The target is a MarR family transcriptional regulator from Pseudomonadota.

Target sequence: MNTPCICTDLRRASRKLTEAYDAALESFDINIAQYFLLRTIADHQPVSLTQLGALVDLDRSTIGRNVKVLESRELAHIDIDAGDQRERVVSLTADGRALLRRATPAWDRCQVSVVEKIGAGKIRALRAVLAELGEAIN

Starting nanobody (the binder, numbered sequentially along the chain): EVQLVESGGGLVQPGRSLTLSCAASGFYFYFASFGWYRQAPGKQRELVAAIGMGRTNYADSVKGRFTISRDNAKNSIYLQMNSLRPEDTALYYCAAIDFGSSPESYWGQGTQVTVSS

Folding the sequences together gives this model.
Amino acid sequence: MNTPCICTDLRRASRKLTEAYDAALESFDINIAQYFLLRTIADHQPVSLTQLGALVDLDRSTIGRNVKVLESRELAHIDIDAGDQRERVVSLTADGRALLRRATPAWDRCQVSVVEKIGAGKIRALRAVLAELGEAIN
Amino acid sequence: EVQLVESGGGLVQPGRSLTLSCAASGFYFYFASFGWYRQAPGKQRELVAAIGMGRTNYADSVKGRFTISRDNAKNSIYLQMNSLRPEDTALYYCAAIDFGSSPESYWGQGTQVTVSS
């Protein structure tokens, strides 16, 4: 009697959800990770790259690459703080704010759809189990 | 319903210490990231410390003096403030990021810290 691999099940479920959110955001030419990053920058800007990494739980090199992608699309801007010439500070451009504003209803509709398909009670239970897993495993 | 309630502020002399607390409810604490912000009159709000599930960061102005921590069992975030200076005087806010509900972070009411002799 074998218990299915919990890790594989979670990875496959996560990929399926990611595909749904990415599809909802496709017309804005962003994915769910980029949407998440835009929202975090919008709410915390101006914010250093290292502070942003702490907020979104990404290491310095990963957050730096992800923000550079947004900057290359003129959605975010990286400045050097005038008071500390080595600190890189991130903010959204006007285009980044506008894109976030237009994309948010699409994200919200996807979120509502997922909750309706699964049921609010089951989503609540799932979040509780995932939190317990994270805390128990370390 | 999401609530963030700050406490621990007050009037202290320069060089002393304070611990701020932020009690959080209405969301799953483990998955949220948190920040302590401060705002002095006439100044922009400043993020002084941030904490995710495993990473922390500090503004240069407070590095080495302030420590952010979280206690998942008590659904609380703390800011230990040592070696306080008059320029640390501000209204201190706790903020939480719960990406399942709103594009905006949730903010507490704030707790006043005044450092003067």

All structures and effects on binding described here are computational predictions, not laboratory measurements.

The first mutant combines R55S and D98E. Binder Arg55, in CDR2, lies against target Ala54, Asp57, Leu58 and Asp59, while Asp98 in CDR3 has no stable partner. The predicted effect on binding is strongly negative, so the starting nanobody remains the working design. The mutant cannot be placed reliably on the target. Serine may be too short to cover the patch beneath the arginine, although either change could be responsible.

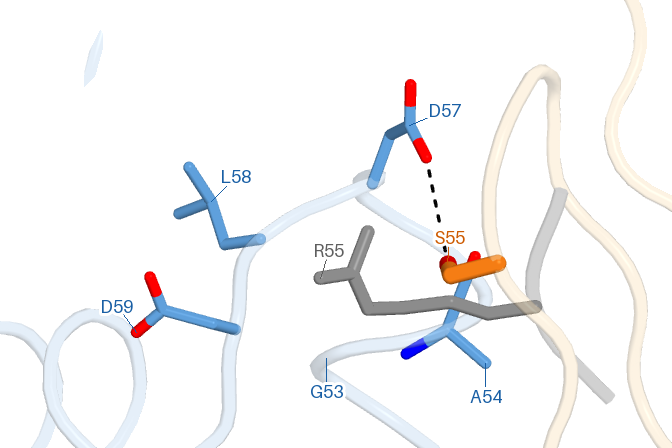
R55S beside target Ala54 and Asp57 to Asp59, with the old side chain gray, the new one orange and target residues blue. The close-ups each come from a single predicted structure, whose polar contacts are dashed; the text counts only contacts that most of the models share.

S102G alters a CDR3 serine that forms a backbone hydrogen bond with target Arg39. Compared with the working design, this variant is predicted to bind better, and the change is carried forward. Gly102 only grazes target Phe36 and Trp107, but binder Phe99 gains contact with target Val56. Glycine permits backbone angles that other residues resist, which may let the loop settle more comfortably.

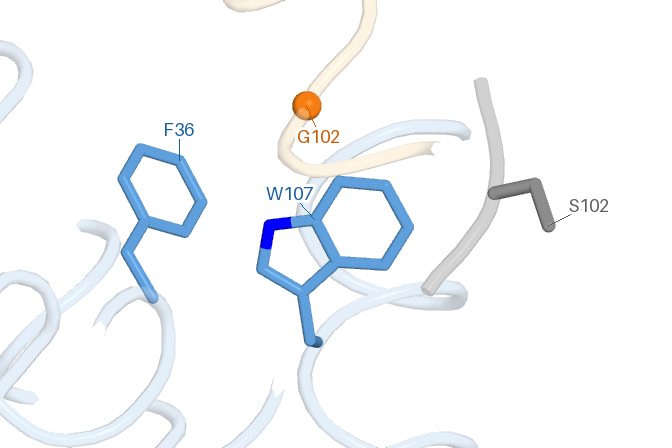
S102G near target Phe36 and Trp107, with the old binder superimposed on the new pose.

P103L and S105T both fall in CDR3, where Pro103 rests on target Phe36 and Arg39, and Ser105 hydrogen-bonds to target Asp43 and His44. Per the prediction, the pair appears to compromise binding and is dropped. Leu103 additionally reaches target Tyr35 and Trp107, and Thr105 keeps the hydrogen bonds. However, binder Phe99 leaves target Val56, and binder Trp107 leaves target His44, suggesting that the new side chains fit at their neighbors' expense.

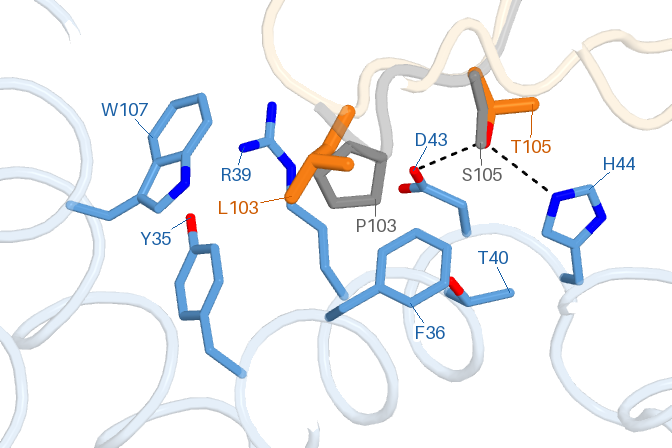
P103L and S105T with target Tyr35, Phe36, Arg39, Asp43, His44 and Trp107.

The next mutant pairs R55M with I97L. Binder Arg55 covers target Ala54 and the Asp57 to Asp59 loop, and Ile97 in CDR3 touches target His44 and Leu55. The modeled effect on binding is neutral, and neither change is kept. Met55 covers the same patch, while Leu97 shifts to target Thr40. A long side chain may therefore matter more than a positive charge at binder position 55.

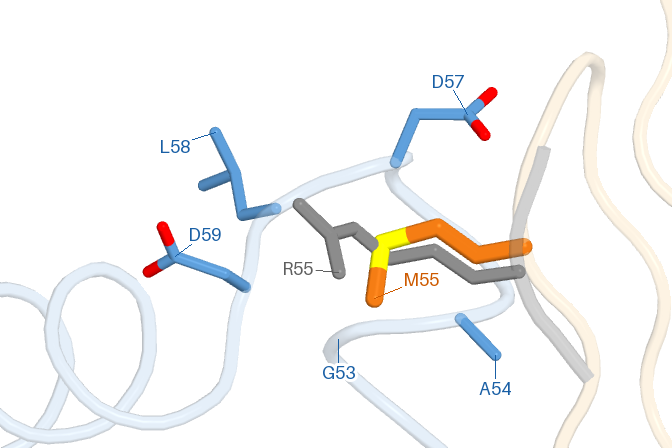
R55M with target Ala54, Asp57, Leu58 and Asp59.

M53N replaces a CDR2 methionine that leans on target Asp57 and forms a backbone hydrogen bond with it. Predicted binding is judged equivalent to that of the working design, which stays in place. Asn53 hardly reaches the aspartate, and binder Gly54 also loses its bond to it. These bonds may contribute little, or new contacts made by binder Phe31 and Arg45 may compensate.

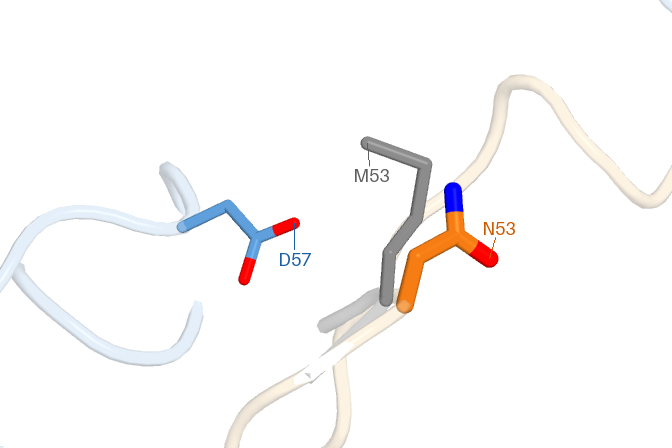
M53N beside target Asp57.

A50W puts tryptophan in place of a CDR2 alanine that sits against target Leu55. In the model, the change appears to compromise binding severely, and it is discarded. No dependable pose emerges. The likely reason is steric, since a space that suits a methyl group may have no room for an indole ring.

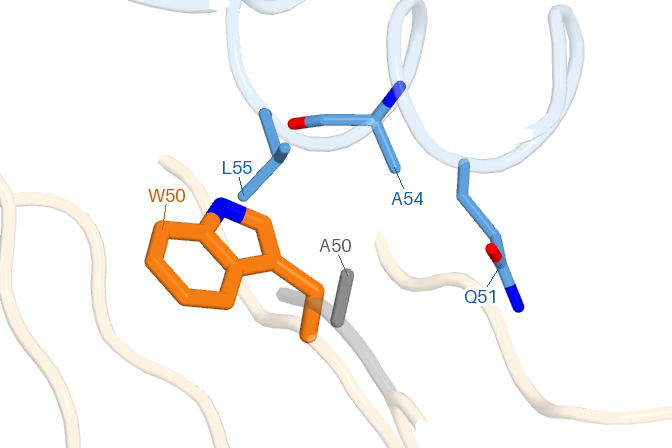
A50W with target Gln51, Ala54 and Leu55.

Y28L and S101N are made together. Tyr28 in CDR1 lies along a target helix at Arg127, Ala128 and Ala131, and Ser101 in CDR3 hydrogen-bonds to the same arginine. The computed effect on binding is neutral, leaving the working design unchanged. Leu28 still meets target Arg127 and Ala131, whereas Asn101 only brushes the arginine. Neither the aromatic ring nor the serine's hydrogen bond seems essential.

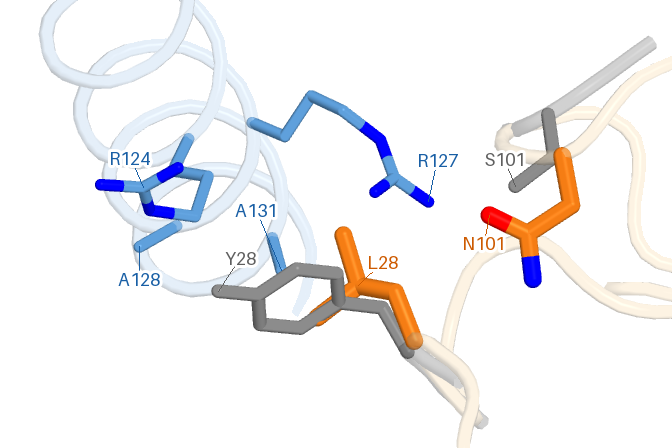
Y28L and S101N with target Arg124, Arg127, Ala128 and Ala131.

Y28R exchanges that same helix-facing tyrosine for a charged residue. Set against the working design, the variant is expected to bind about equally well and is not retained. Arg28 contacts target Ala128 and Ala131 but not Arg127. Tolerance of a positive charge so near a target arginine suggests that this side chain has room to turn toward solvent.

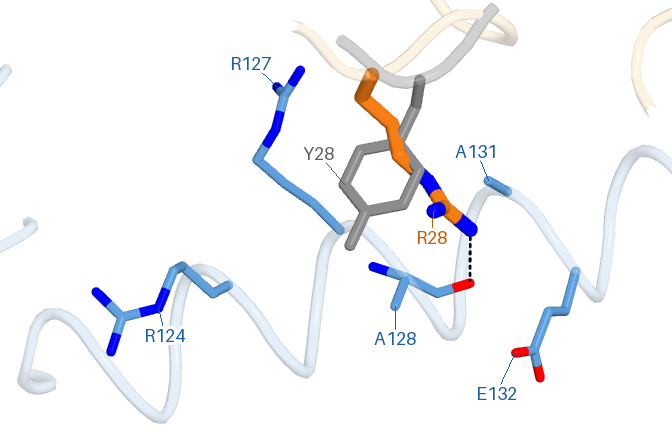
Y28R with target Arg127, Ala128, Ala131 and Glu132.

Another mutant carries F31R and G102P. Phe31 in CDR1 rests on target Leu130 and Ala131, while binder Gly102 skims target Phe36 and Trp107. By prediction, the pair appears to weaken binding greatly and is set aside. The complex is too uncertain for contacts to be read. Arginine would bring charge onto a nonpolar patch, and proline would stiffen CDR3; either could account for the loss.

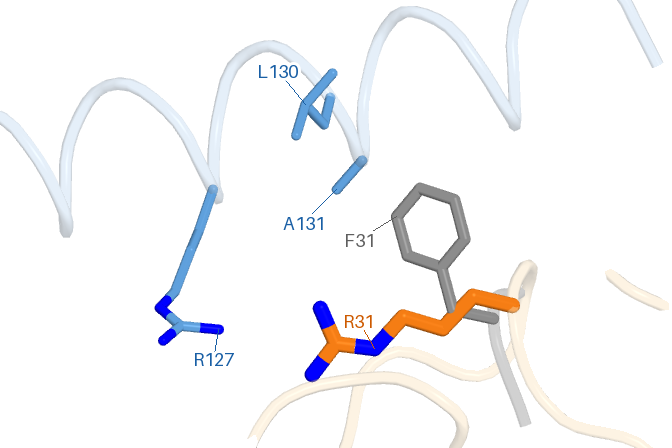
F31R with target Arg127, Leu130 and Ala131.

N57A and P103F alter separate loops. Asn57 in CDR2 touches target Thr50 and Gln51, hydrogen-bonding to the former, and Pro103 in CDR3 meets target Phe36 and Arg39. The predicted effect on binding is strongly positive, and both changes enter the working design. Ala57 keeps the packing without the hydrogen bond, while Phe103 lies against target Phe36 and Val56. An aromatic ring plausibly suits this hydrophobic pair, though its contribution cannot be separated from that of the alanine.

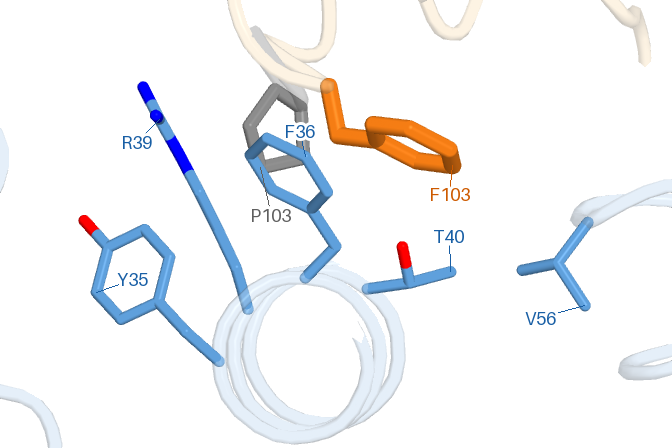
P103F with target Phe36, Arg39, Thr40 and Val56.

Y28T shortens the CDR1 tyrosine, which still contacts target Arg127, Ala128 and Ala131. Against the updated working design, modeled binding is judged equivalent, and the mutant is not adopted. Thr28 makes only glancing contact with the helix, but binder Tyr30 and Phe31 gain packing on target Ala131 and Arg127, respectively. Binder Glu104 also forms a salt bridge with target Arg39. These gains may offset the missing ring.

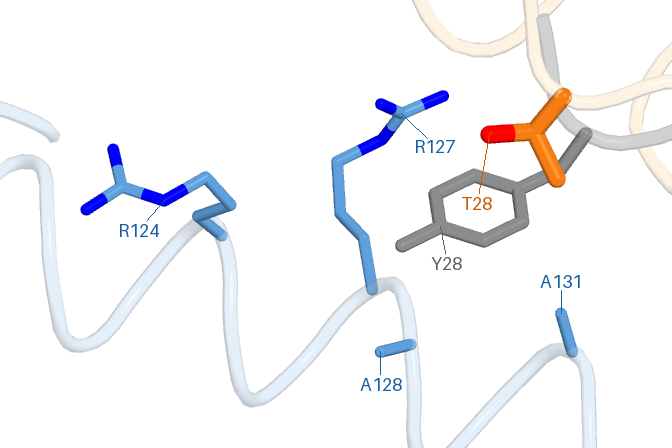
Y28T with target Arg124, Arg127, Ala128 and Ala131.

Y28T is then combined with E104K. In the working design, Tyr28 lies on the target helix bearing Arg127, and Glu104 in CDR3 just reaches target Arg39. Per the prediction, the pair appears to boost binding, and both changes are kept. Thr28 now hydrogen-bonds to target Arg127, and binder Tyr30 and Phe31 again gain packing. Because Y28T alone is neutral, the improvement probably depends on E104K, by itself or together with the threonine. The contacts do not explain how, since Lys104 merely grazes the like-charged target Arg39.

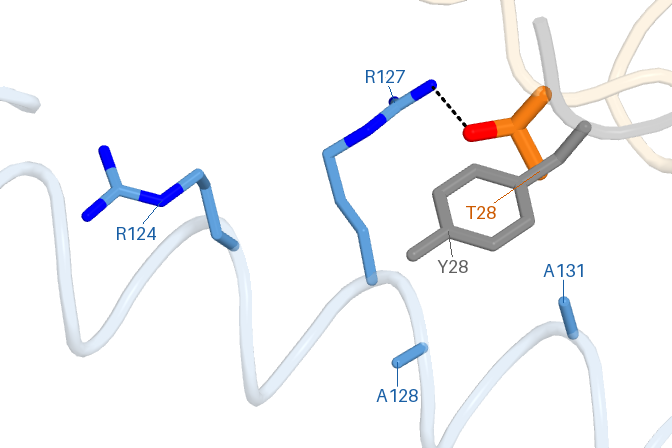
Y28T in the paired mutant, with target Arg124, Arg127, Ala128 and Ala131.

Y30F and F103L alter two aromatic residues. Tyr30 in CDR1 covers target Ala131, Gly134 and Glu135, and binder Phe103 spans target Phe36 and Val56. The computed effect on binding is negative, so the working design stands. Phe30 retains the tyrosine's contacts, whereas Leu103 touches target Tyr35, Phe36 and Arg39 and no longer Val56. That shift is a plausible cause, although the missing hydroxyl at binder position 30 could also matter.

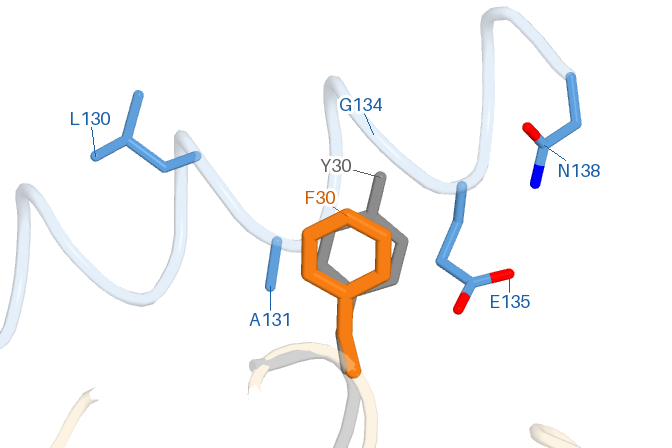
Y30F with target Ala131, Gly134 and Glu135.

F103Y and S105H change the binder ring that meets target Phe36 and Val56, and the binder serine bonded to target Asp43 and His44. Relative to the working design, this variant is predicted to bind far worse and is rejected. Tyr103 trades target Val56 for Arg39, His105 keeps the serine's partners, and binder Thr28 loses its bond to target Arg127. A hydroxyl may be unwelcome at the hydrophobic site, or histidine may crowd the polar one despite preserving the hydrogen bonds.

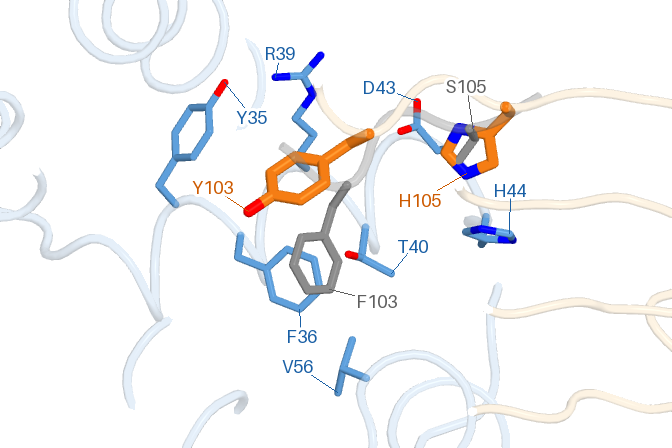
F103Y and S105H with target Phe36, Arg39, Asp43, His44 and Val56.

A57M lengthens the CDR2 alanine that touches target Thr50 and Gln51. In the model, the change appears to be neutral for binding, and alanine stays. Met57 also reaches target Ala54, but backbone hydrogen bonds are lost from binder Leu47 to target Gln51 and from binder Gly52 to target Ala54. Added packing and lost bonds may roughly cancel.

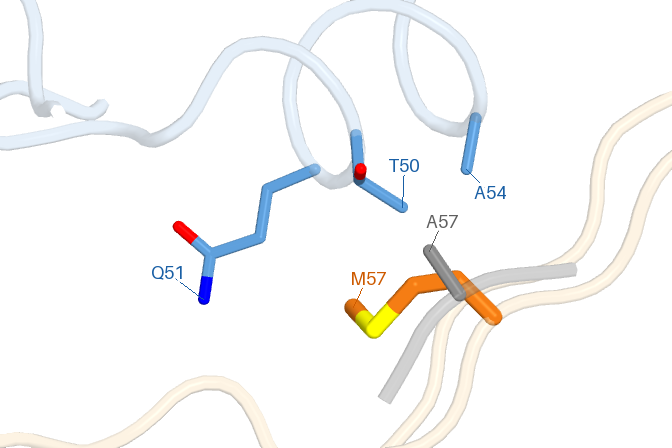
A57M with target Thr50, Gln51 and Ala54.

G54R and I97W enlarge Gly54 in CDR2, which skims target Asp57, and Ile97 in CDR3, which sits on target His44 and Leu55. The expected effect on binding is negative, and neither is carried forward. Arg54 gains a backbone hydrogen bond to target Asp57, and Trp97 a hydrogen bond to target His44. However, binder Tyr37 and Arg45 lose their bonds to the target, and binder Phe103 loses target Val56. The added bulk may displace established contacts.

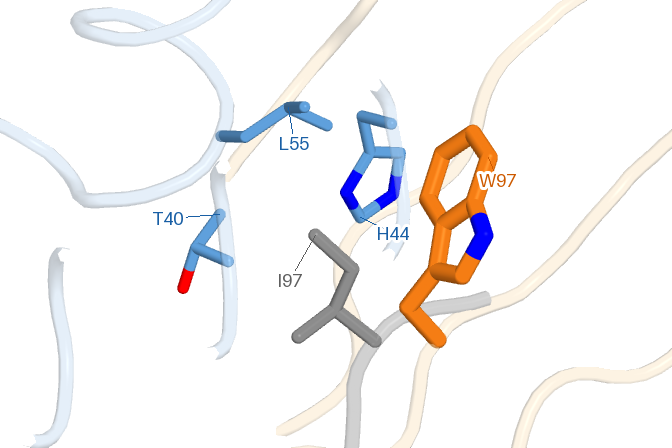
I97W with target Thr40, His44 and Leu55.

T28S is paired with F103L. Binder Thr28 hydrogen-bonds to target Arg127, and binder Phe103 bridges target Phe36 and Val56. Predicted binding is judged worse than that of the working design, and the mutant is dropped. Ser28 only brushes the helix, while Leu103 again meets target Tyr35, Phe36 and Arg39 without Val56. Every mutant with Leu103 fares worse, which implicates the leucine, although it never appears as a lone change.

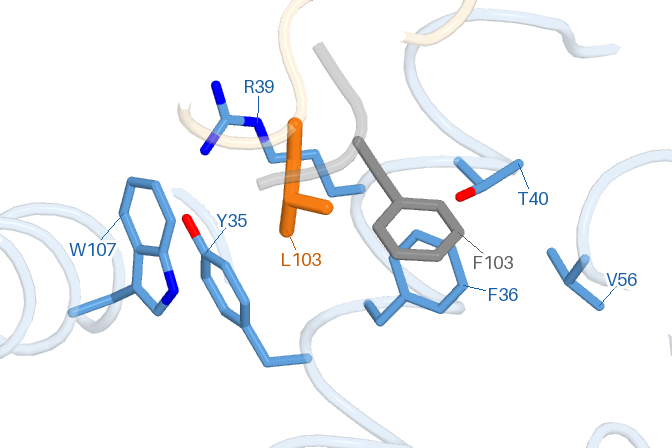
F103L with target Tyr35, Phe36, Arg39 and Val56.

Y58H replaces a CDR2 tyrosine in marginal contact with target Gln51. Per the prediction, it appears to be neutral for binding and is not kept. His58 has no consistent partner on the target, as might be expected of a peripheral position.

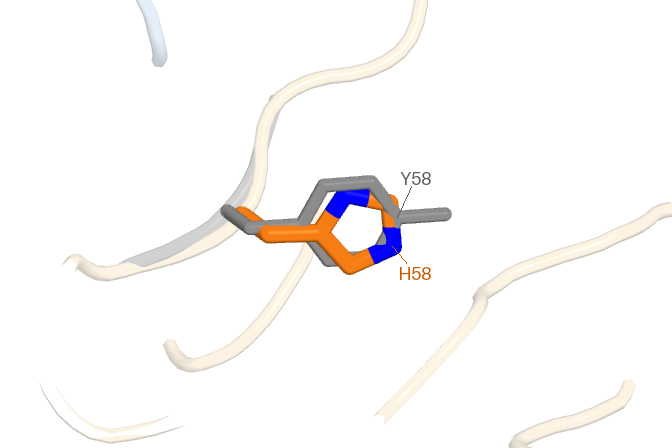
Y58H, with no target residue close enough to be drawn.

The best design of the series carries Y28T, N57A, S102G, P103F and E104K. It is predicted to bind far better than the starting nanobody, and its interface is modeled with confidence.

Final sequence: EVQLVESGGGLVQPGRSLTLSCAASGFTFYFASFGWYRQAPGKQRELVAAIGMGRTAYADSVKGRFTISRDNAKNSIYLQMNSLRPEDTALYYCAAIDFGSGFKSYWGQGTQVTVSS

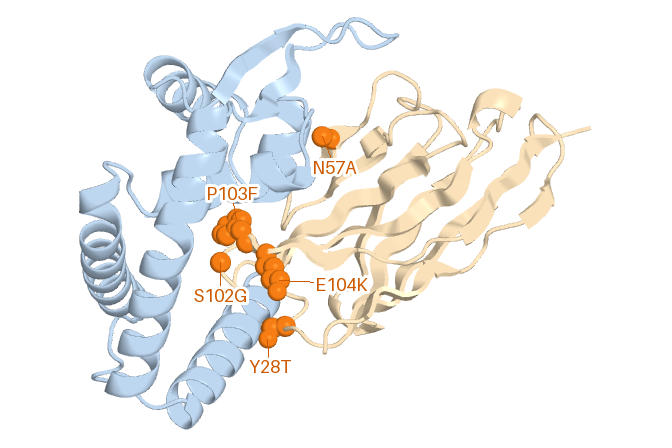
The final complex, with the target pale blue, the binder pale orange and side chains that differ from the start as orange spheres.

Against this target, the predictions favor nonpolar packing supported by compact polar contacts. In CDR3 they favor Phe103 against target Phe36 and Val56, a flexible Gly102 beside it, an aliphatic residue at 97, and Ser105 bonded to target Asp43 and His44. Lys104 is preferred in the company of Thr28, for reasons the contacts leave open. In CDR1, aromatic Tyr30 and Phe31 cover the target helix around Ala131, while position 28 accepts varied side chains. In CDR2, the preference is for a small residue at 50 facing target Leu55 and probably a long one at 55 over the target's Asp57 to Asp59 loop; alanine or methionine serves at binder position 57. Binder Ser33, Tyr37, Arg45, Leu47 and Gly52 add hydrogen bonds, though none is varied here.

The predictions most directly disfavor tryptophan at binder position 50. On the evidence of paired changes only, they also argue against binder Arg31, Ser55, Trp97, Pro102, Leu103, Tyr103 and His105. A larger side chain that adds contacts of its own tends not to improve predicted binding when its neighbors lose theirs.